# Nanobody mutations at a helix-and-loop site on a Mov34/MPN/PAD-1 family protein

A surface that mixes aromatic rings and prolines with polar groups poses a double problem: a binder must cover the nonpolar parts while replacing the hydrogen bonds that buried polar groups lose to water. The site here, a helix and its neighbouring loops and strand, belongs to a Mov34/MPN/PAD-1 family protein from Paenibacillaceae.

Target sequence: MNTLTMTSSCYKEILTYGYANLPFESCGVIASSNGERIDTFIPIINDHPNPLHYFSFQPQSWINTLYQLQRNNLQLIGYMHTHPNEEALPSSLDTIGFDNQQQQLLCIVSYKQKDSPYIRLYQHLPTKGMKDYPLMLT

Starting nanobody (VHH): QVQLVESGGGLVRPGGSLRLSCAASGSISSLNTMGWYRQAPGKQRELVARININGGTAYADSVKGRFTISRDNAKNAVYLQMNSLKPEDTAVYYCNALRYTGTLTEYWGQGTQVTVSS

A model of the two together, with the target as the first chain:
Amino acid sequence: MNTLTMTSSCYKEILTYGYANLPFESCGVIASSNGERIDTFIPIINDHPNPLHYFSFQPQSWINTLYQLQRNNLQLIGYMHTHPNEEALPSSLDTIGFDNQQQQLLCIVSYKQKDSPYIRLYQHLPTKGMKDYPLMLT
Amino acid sequence: QVQLVESGGGLVRPGGSLRLSCAASGSISSLNTMGWYRQAPGKQRELVARININGGTAYADSVKGRFTISRDNAKNAVYLQMNSLKPEDTAVYYCNALRYTGTLTEYWGQGTQVTVSS
């Protein structure tokens, strides 16, 4: 199957949301309305007690997100979080919450250079770790 | 429309204290992240302190241990207690808040002057 693309509007929305919440880590999900394009970003409130360095999905925000995905017939593609001061490279903690039976994308945003933030995608493969996934914009 | 209104600025001697307050006008749902920025003459605006909806905080290195940010979620208000003030803290202080309702909206106050001088 061909690589999923991301819409430019979704890309910009992710960057804007993460930038506005600096210096805290932000998190959320990326989704597709058609299974071919990542066209939807839904932020989730980060309720970790140390949000400068970590994130966790606030339960009510996560429940509301699941309802929104179902109501709008959106396919969950993956999970997003930001690195306010680090490169967009995954860590062992970045695999928390993935479905072991499905390949899901990890979307990491870096603000290490505040004037040139960027997004990287990775494919989470259960038992194999993270593999770089090409980011193609439409 | 939401407007952020700062108060509490003024003139203080070095070593003194001030407490800044910022409240959202109008009837809105809870704001997400709130904070304080400052801009000294001829300088770029810089982050002073931020606080997320759950009370997590961040501070600029130059103010850690001297400034304390707090918030009242029921009032959509944020506060900055400034102790041990230095001349280098002289700036216009701006309140900032975020709201996300499917679109990110960022609000800024008009600013309040803080002057630390003998």

All structures and binding effects described here are computed, not measured. Each variant is compared with the parent sequence, the best design up to that point. Numbering is sequential along each chain and follows no antibody scheme.

## G56L

Gly56, in the binder's CDR2, grazes target Phe24 and Pro51. With leucine, the predicted effect is negative. The variant cannot be placed reliably on the target, perhaps because a branched, nonpolar side chain fits poorly here.

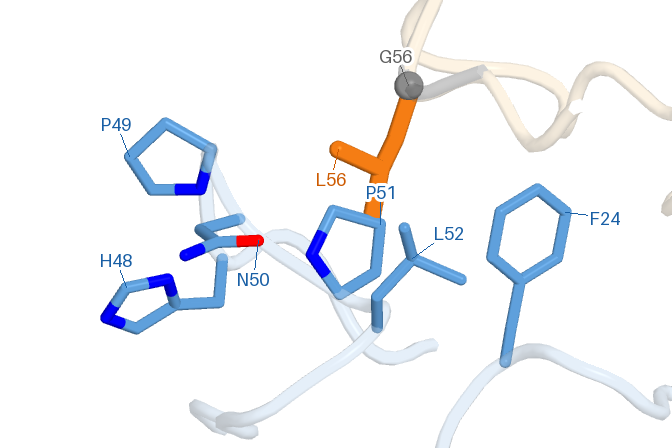
G56L laid onto the parent pose near target Phe24, Pro49 and Pro51, with the old side chain gray, the new one orange and target residues blue. Only one of the repeated predictions is pictured each time, with dashes for its possible hydrogen bonds; only those that persist from model to model count as bonds in the text.

## I51Y

Ile51 of CDR2 makes only marginal contact with target Phe24. The tyrosine variant is inferior by the score and has no dependable pose. This position usually faces the nanobody core, where a larger ring may disturb the loop.

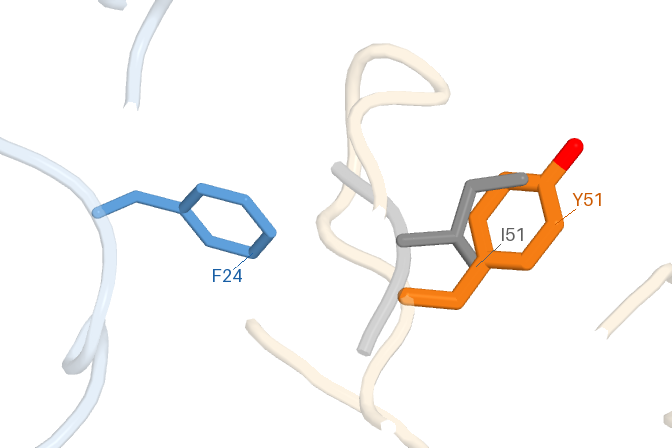
I51Y beside target Phe24.

## I53S

Ile53 of CDR2 lies just within reach of target Ile45. Serine leaves the modelled interaction essentially unchanged and is not adopted. It touches Ile45 just as lightly, suggesting that this side chain contributes little.

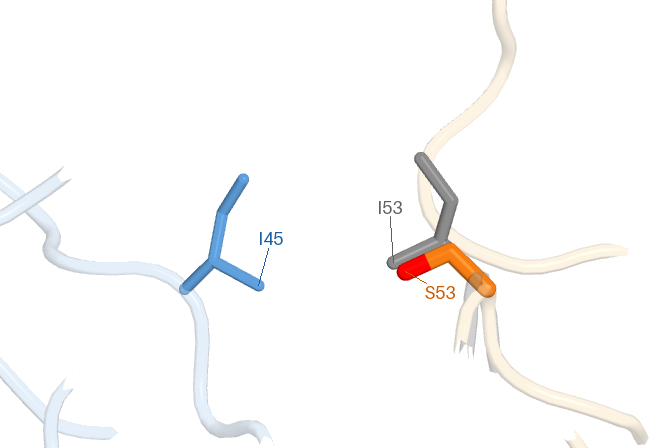
I53S beside target Ile45.

## S30R/G56N

Ser30 of CDR1 has no consistent target partner, while Gly56 of CDR2 skims target Phe24 and Pro51. The predicted effect is strongly positive, and the double variant becomes the parent sequence.

Asn56 rests against target Pro49 and Pro51, and binder Asn54 gains a hydrogen bond to the backbone of target Asn46. Arg30 finds no lasting contact. This points to Asn56, whose flat, polar amide may suit the loop better than leucine, but neither mutation is tested alone.

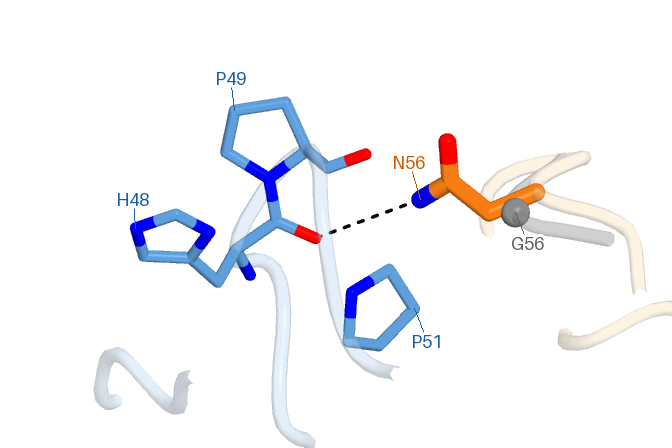
G56N with target His48, Pro49 and Pro51.

## N54D/T57L

In CDR2, Asn54 bonds to the backbone of target Asn46 and lies against target Asp47, while Thr57 brushes target Phe24. The modelled interaction gets much weaker, and no reliable pose emerges. Repulsion between the new aspartate and Asp47 is plausible, although Leu57 may share the blame.

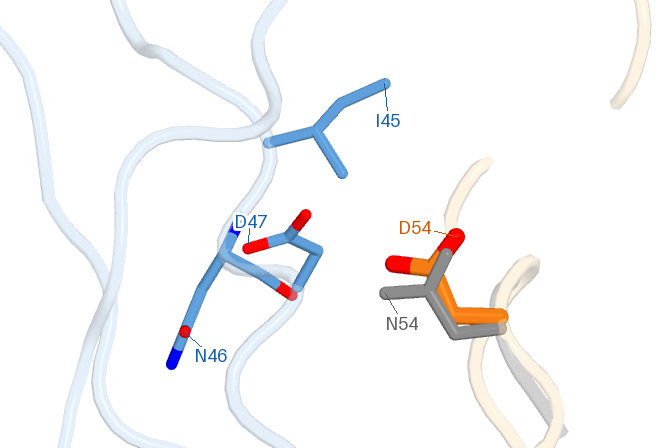
N54D laid onto the parent pose near target Ile45, Asn46 and Asp47.

## L98R

Leu98 of CDR3 sits against target Ala20 and Asn21, at the end of the helix. The arginine variant is superior by the score and is carried forward.

Arg98 hydrogen-bonds to the backbone of target Tyr19 and Leu22 and lies along Tyr19 and Ala20. Helix C-termini expose carbonyl oxygens, which probably suit its positively charged donor group.

Nearby contacts also shift. Binder Asn32 now touches target Ala20 and bonds to target Asn21, while binder Thr33 moves its hydrogen bond from Asn21 to the Ala20 backbone. Binder Arg50 loses its bond to that backbone, and framework Leu47 leaves target Pro23.

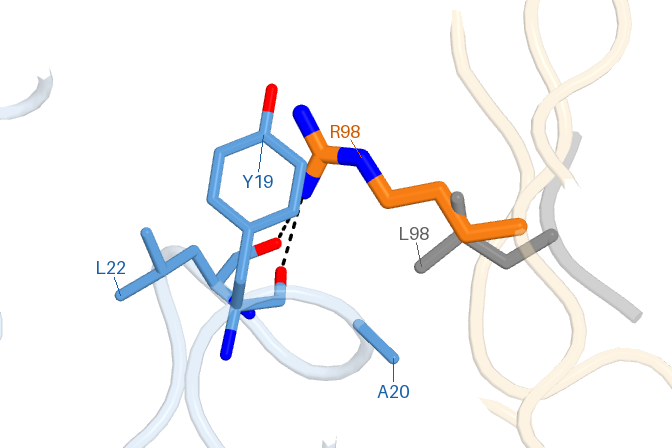
L98R with target Tyr19, Ala20 and Leu22, the old binder laid onto the new pose.

## T33L/A58I

Thr33 of CDR1 bonds to the backbone of target Ala20 and contacts target Asn21 and Phe24. Ala58 of CDR2 meets target Phe24 and Leu52. Enlarging both has a strongly negative predicted effect and leaves the binder's placement uncertain. Crowding around Phe24 or loss of the threonine hydroxyl could be responsible, and the two mutations cannot be separated.

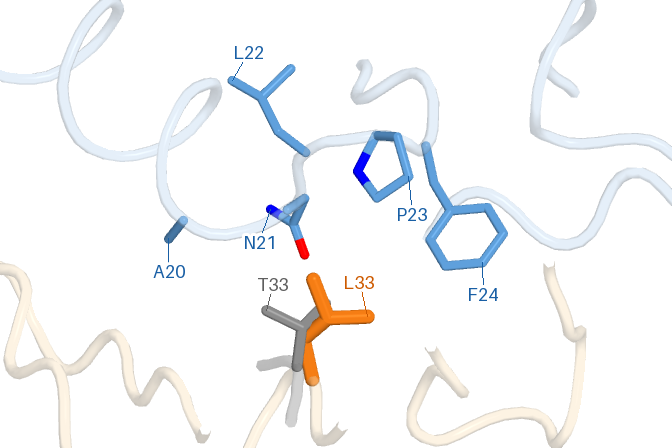
T33L with target Ala20, Asn21 and Phe24.

## R98M

Binder Arg98 bonds to the backbone of target Tyr19 and Leu22. With methionine, the modelled interaction gets far weaker, and no convincing complex is predicted. Methionine is long and flexible but has neither charge nor side-chain donors, so reach alone appears insufficient.

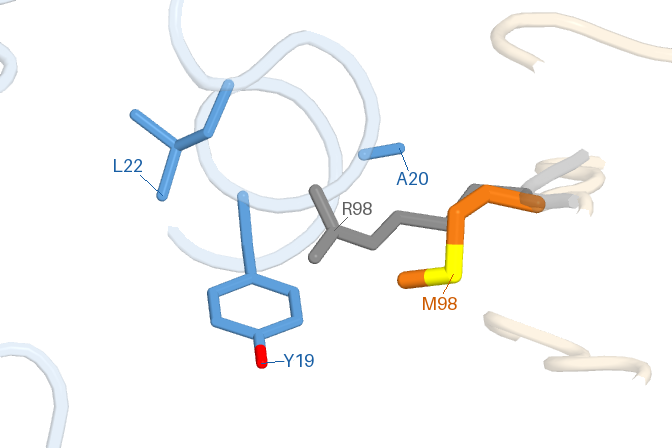
R98M with target Tyr19, Ala20 and Leu22.

## E106D

Glu106 of CDR3 lightly touches target Tyr19. Aspartate is inferior by the score. The shorter side chain keeps the charge but has no persistent target contact. Length may matter, though so faint a contact is an incomplete explanation.

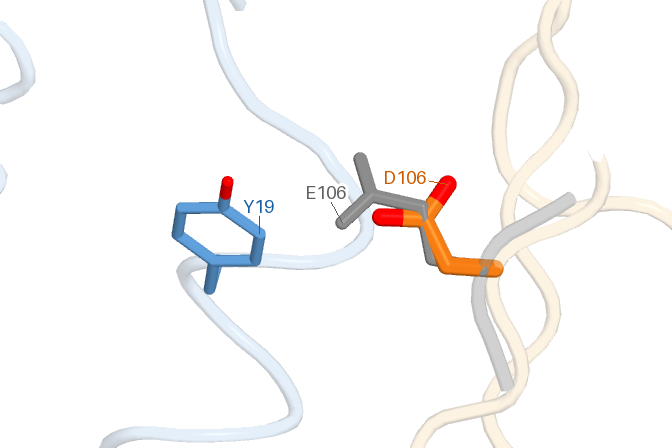
E106D near target Tyr19.

## L31F

Leu31 of CDR1 has no regular contact with the target. The predicted effect of phenylalanine is positive, and it joins the parent sequence. Phe31 also lacks a steady partner, so the contacts do not explain the gain.

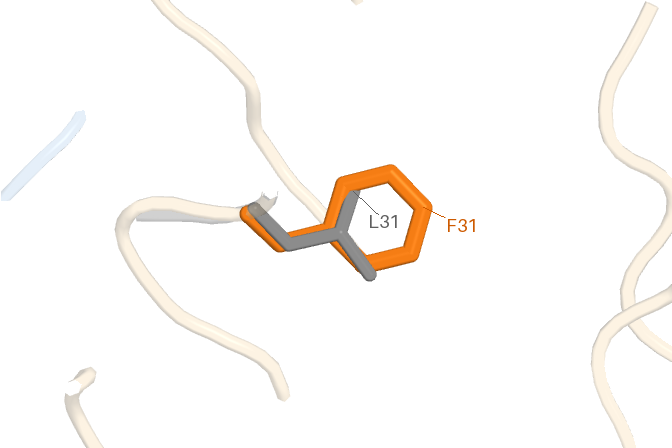
L31F, with no target residue close enough to be drawn.

## N54Q

Binder Asn54 hydrogen-bonds to the backbone of target Asn46. Glutamine is about equal by the score, and asparagine stays. Gln54 only skims target Ile45 and Asn46, which suggests that the bond is dispensable and that its loss alone would not explain N54D/T57L.

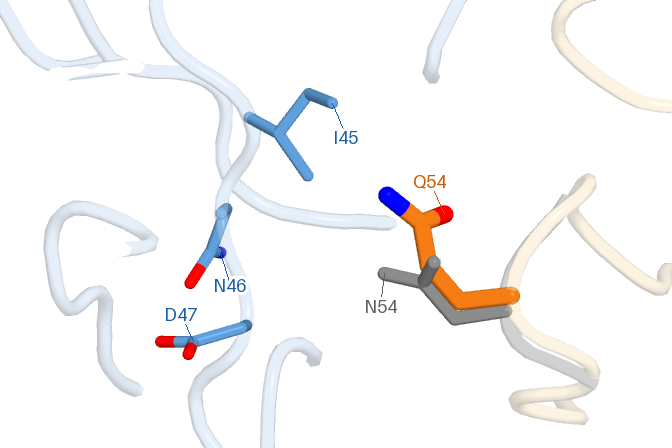
N54Q with target Ile45, Asn46 and Asp47.

## Y100W

Tyr100 of CDR3 leans on target Thr16 and Tyr17. The modelled interaction gets stronger with tryptophan, which is retained.

Trp100 keeps both contacts and extends to target Glu13, Phe41 and Pro43, with hydrogen bonds to Thr16 and the Glu13 backbone. The larger indole probably spans the surface between helix and strand more fully while still offering a polar group.

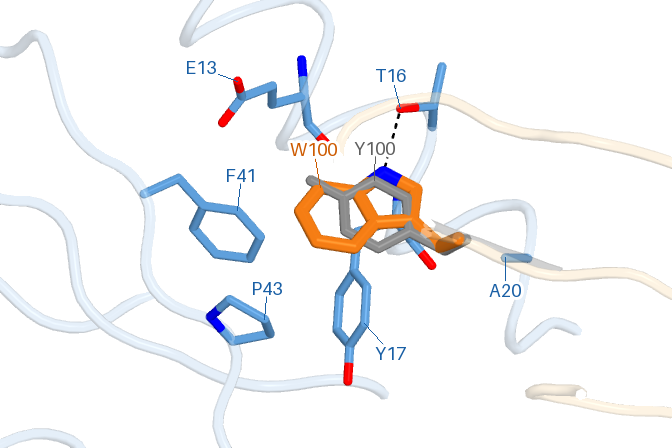
Y100W with target Glu13, Thr16, Tyr17, Phe41 and Pro43.

## R98L

This mutation restores the starting leucine in place of binder Arg98, which bonds to the backbone of target Tyr19 and Leu22. The variant is far inferior by the score.

Leu98 returns to target Ala20 and Asn21 without those bonds. Binder Thr33 and Arg50 resume their original hydrogen bonds, and binder Asn32 loses contact with Ala20. As with methionine, the result suggests that nonpolar contact cannot replace arginine's hold on the backbone.

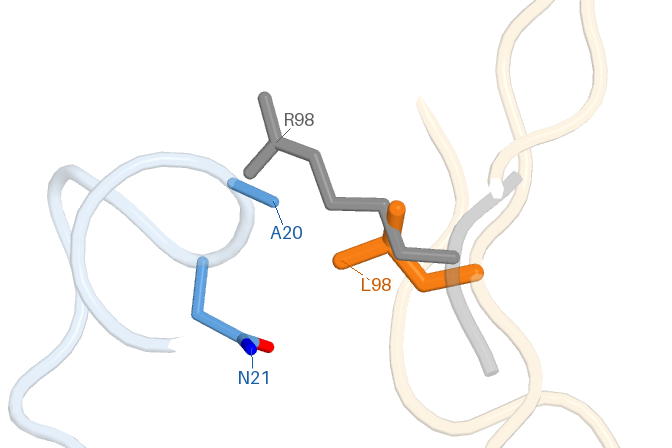
R98L with target Ala20 and Asn21, the old binder laid onto the new pose.

## T57F/W100M

Binder Thr57 grazes target Phe24 and Leu52, while binder Trp100 covers target Glu13, Thr16, Tyr17, Phe41 and Pro43. Together the mutations have a large negative predicted effect.

Phe57 remains as peripheral as threonine. Met100 reaches only Thr16 and Tyr17 and makes neither of tryptophan's hydrogen bonds. Binder Glu106 gains packing and a hydrogen bond with target Tyr19, without offsetting the loss. Removal of the indole is the likelier cause, though it is not isolated.

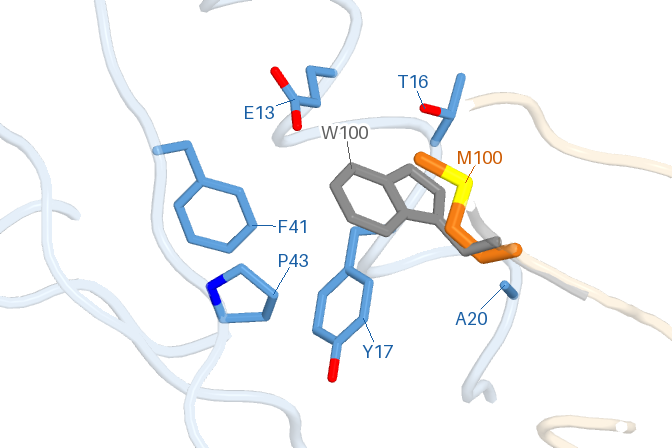
W100M with target Glu13, Thr16, Tyr17, Phe41 and Pro43.

## T33W

Binder Thr33 lies against target Asn21 and Phe24 and bonds to the backbone of target Ala20. Tryptophan makes the modelled interaction much weaker, with no trustworthy pose. The space probably suits a small hydroxyl-bearing residue and cannot hold an indole, consistent with T33L/A58I.

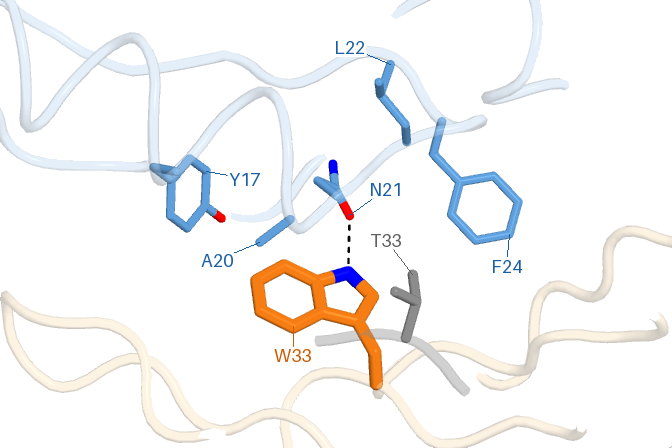
T33W with target Tyr17, Ala20, Asn21 and Phe24.

## N52G

Asn52 of CDR2 rests on target Phe24. The predicted effect of glycine is roughly neutral, and the parent sequence stands. Gly52 hardly reaches the ring, while binder Asn32 gains packing against target Asn21. The lost contact may be minor or compensated.

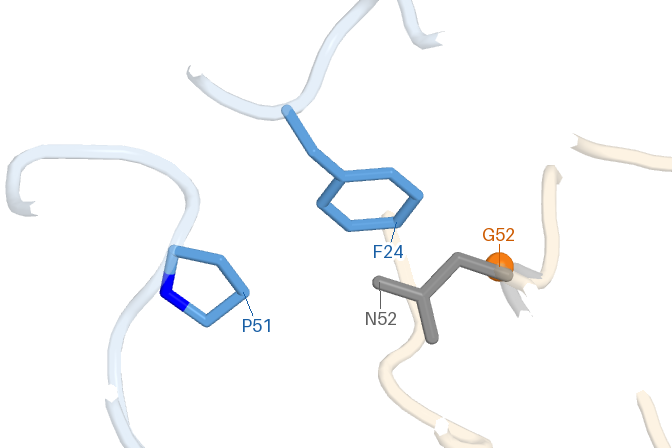
N52G with target Phe24 and Pro51.

## R50L

Arg50 of CDR2 bonds to the backbone of target Leu22 and contacts target Pro23. Leucine is comparable by the score and is not carried forward. It keeps the proline contact without the bond, which may matter little because binder Arg98 also engages the Leu22 backbone.

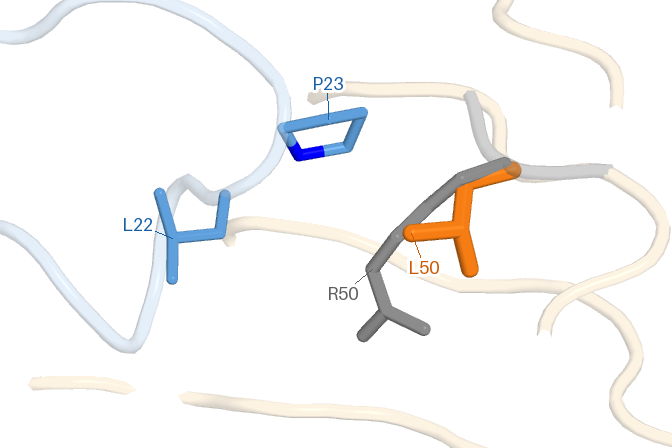
R50L with target Leu22 and Pro23.

## S30R/L31F/G56N/L98R/Y100W

The best design overall combines these five mutations. It is far superior to the starting nanobody by the score, and its interface is predicted with confidence.

Final sequence: QVQLVESGGGLVRPGGSLRLSCAASGSISRFNTMGWYRQAPGKQRELVARININGNTAYADSVKGRFTISRDNAKNAVYLQMNSLKPEDTAVYYCNARRWTGTLTEYWGQGTQVTVSS

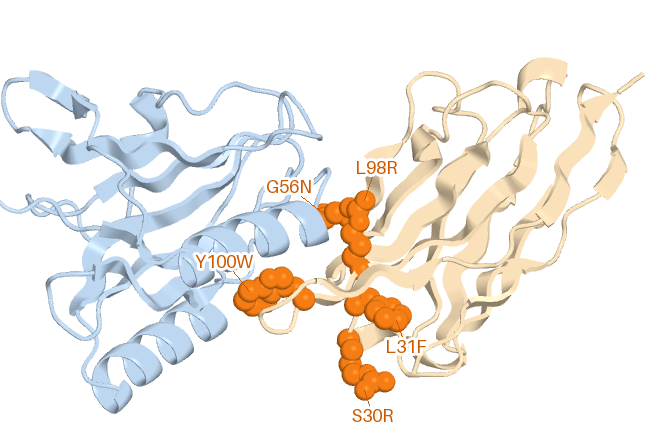
The whole final complex, with the target pale blue, the binder pale orange and the side chains that differ from the start as orange spheres.

## What the predictions favor

The predictions favor two CDR3 anchors: arginine at 98, donating hydrogen bonds to the backbone at the end of the target helix, and tryptophan at 100, covering the surface from target Glu13 and Tyr17 to Phe41 and Pro43. Around target Phe24, they favor keeping binder Thr33 and, less certainly, a small residue at 58. Binder Asn56 appears to suit the target loop around Pro51, although its benefit is seen only together with Arg30. Binder Phe31 helps for reasons the contacts do not reveal.

Binder positions 50, 52, 53 and 54 each tolerate a single substitution with little predicted change. The mutations to avoid are aliphatic residues at 98, bulk at 33, tyrosine at 51, leucine at 56 and the shorter acid at 106. Aspartate at 54 and methionine at 100 also look unfavorable, but that evidence comes only from variants that enlarge position 57 as well.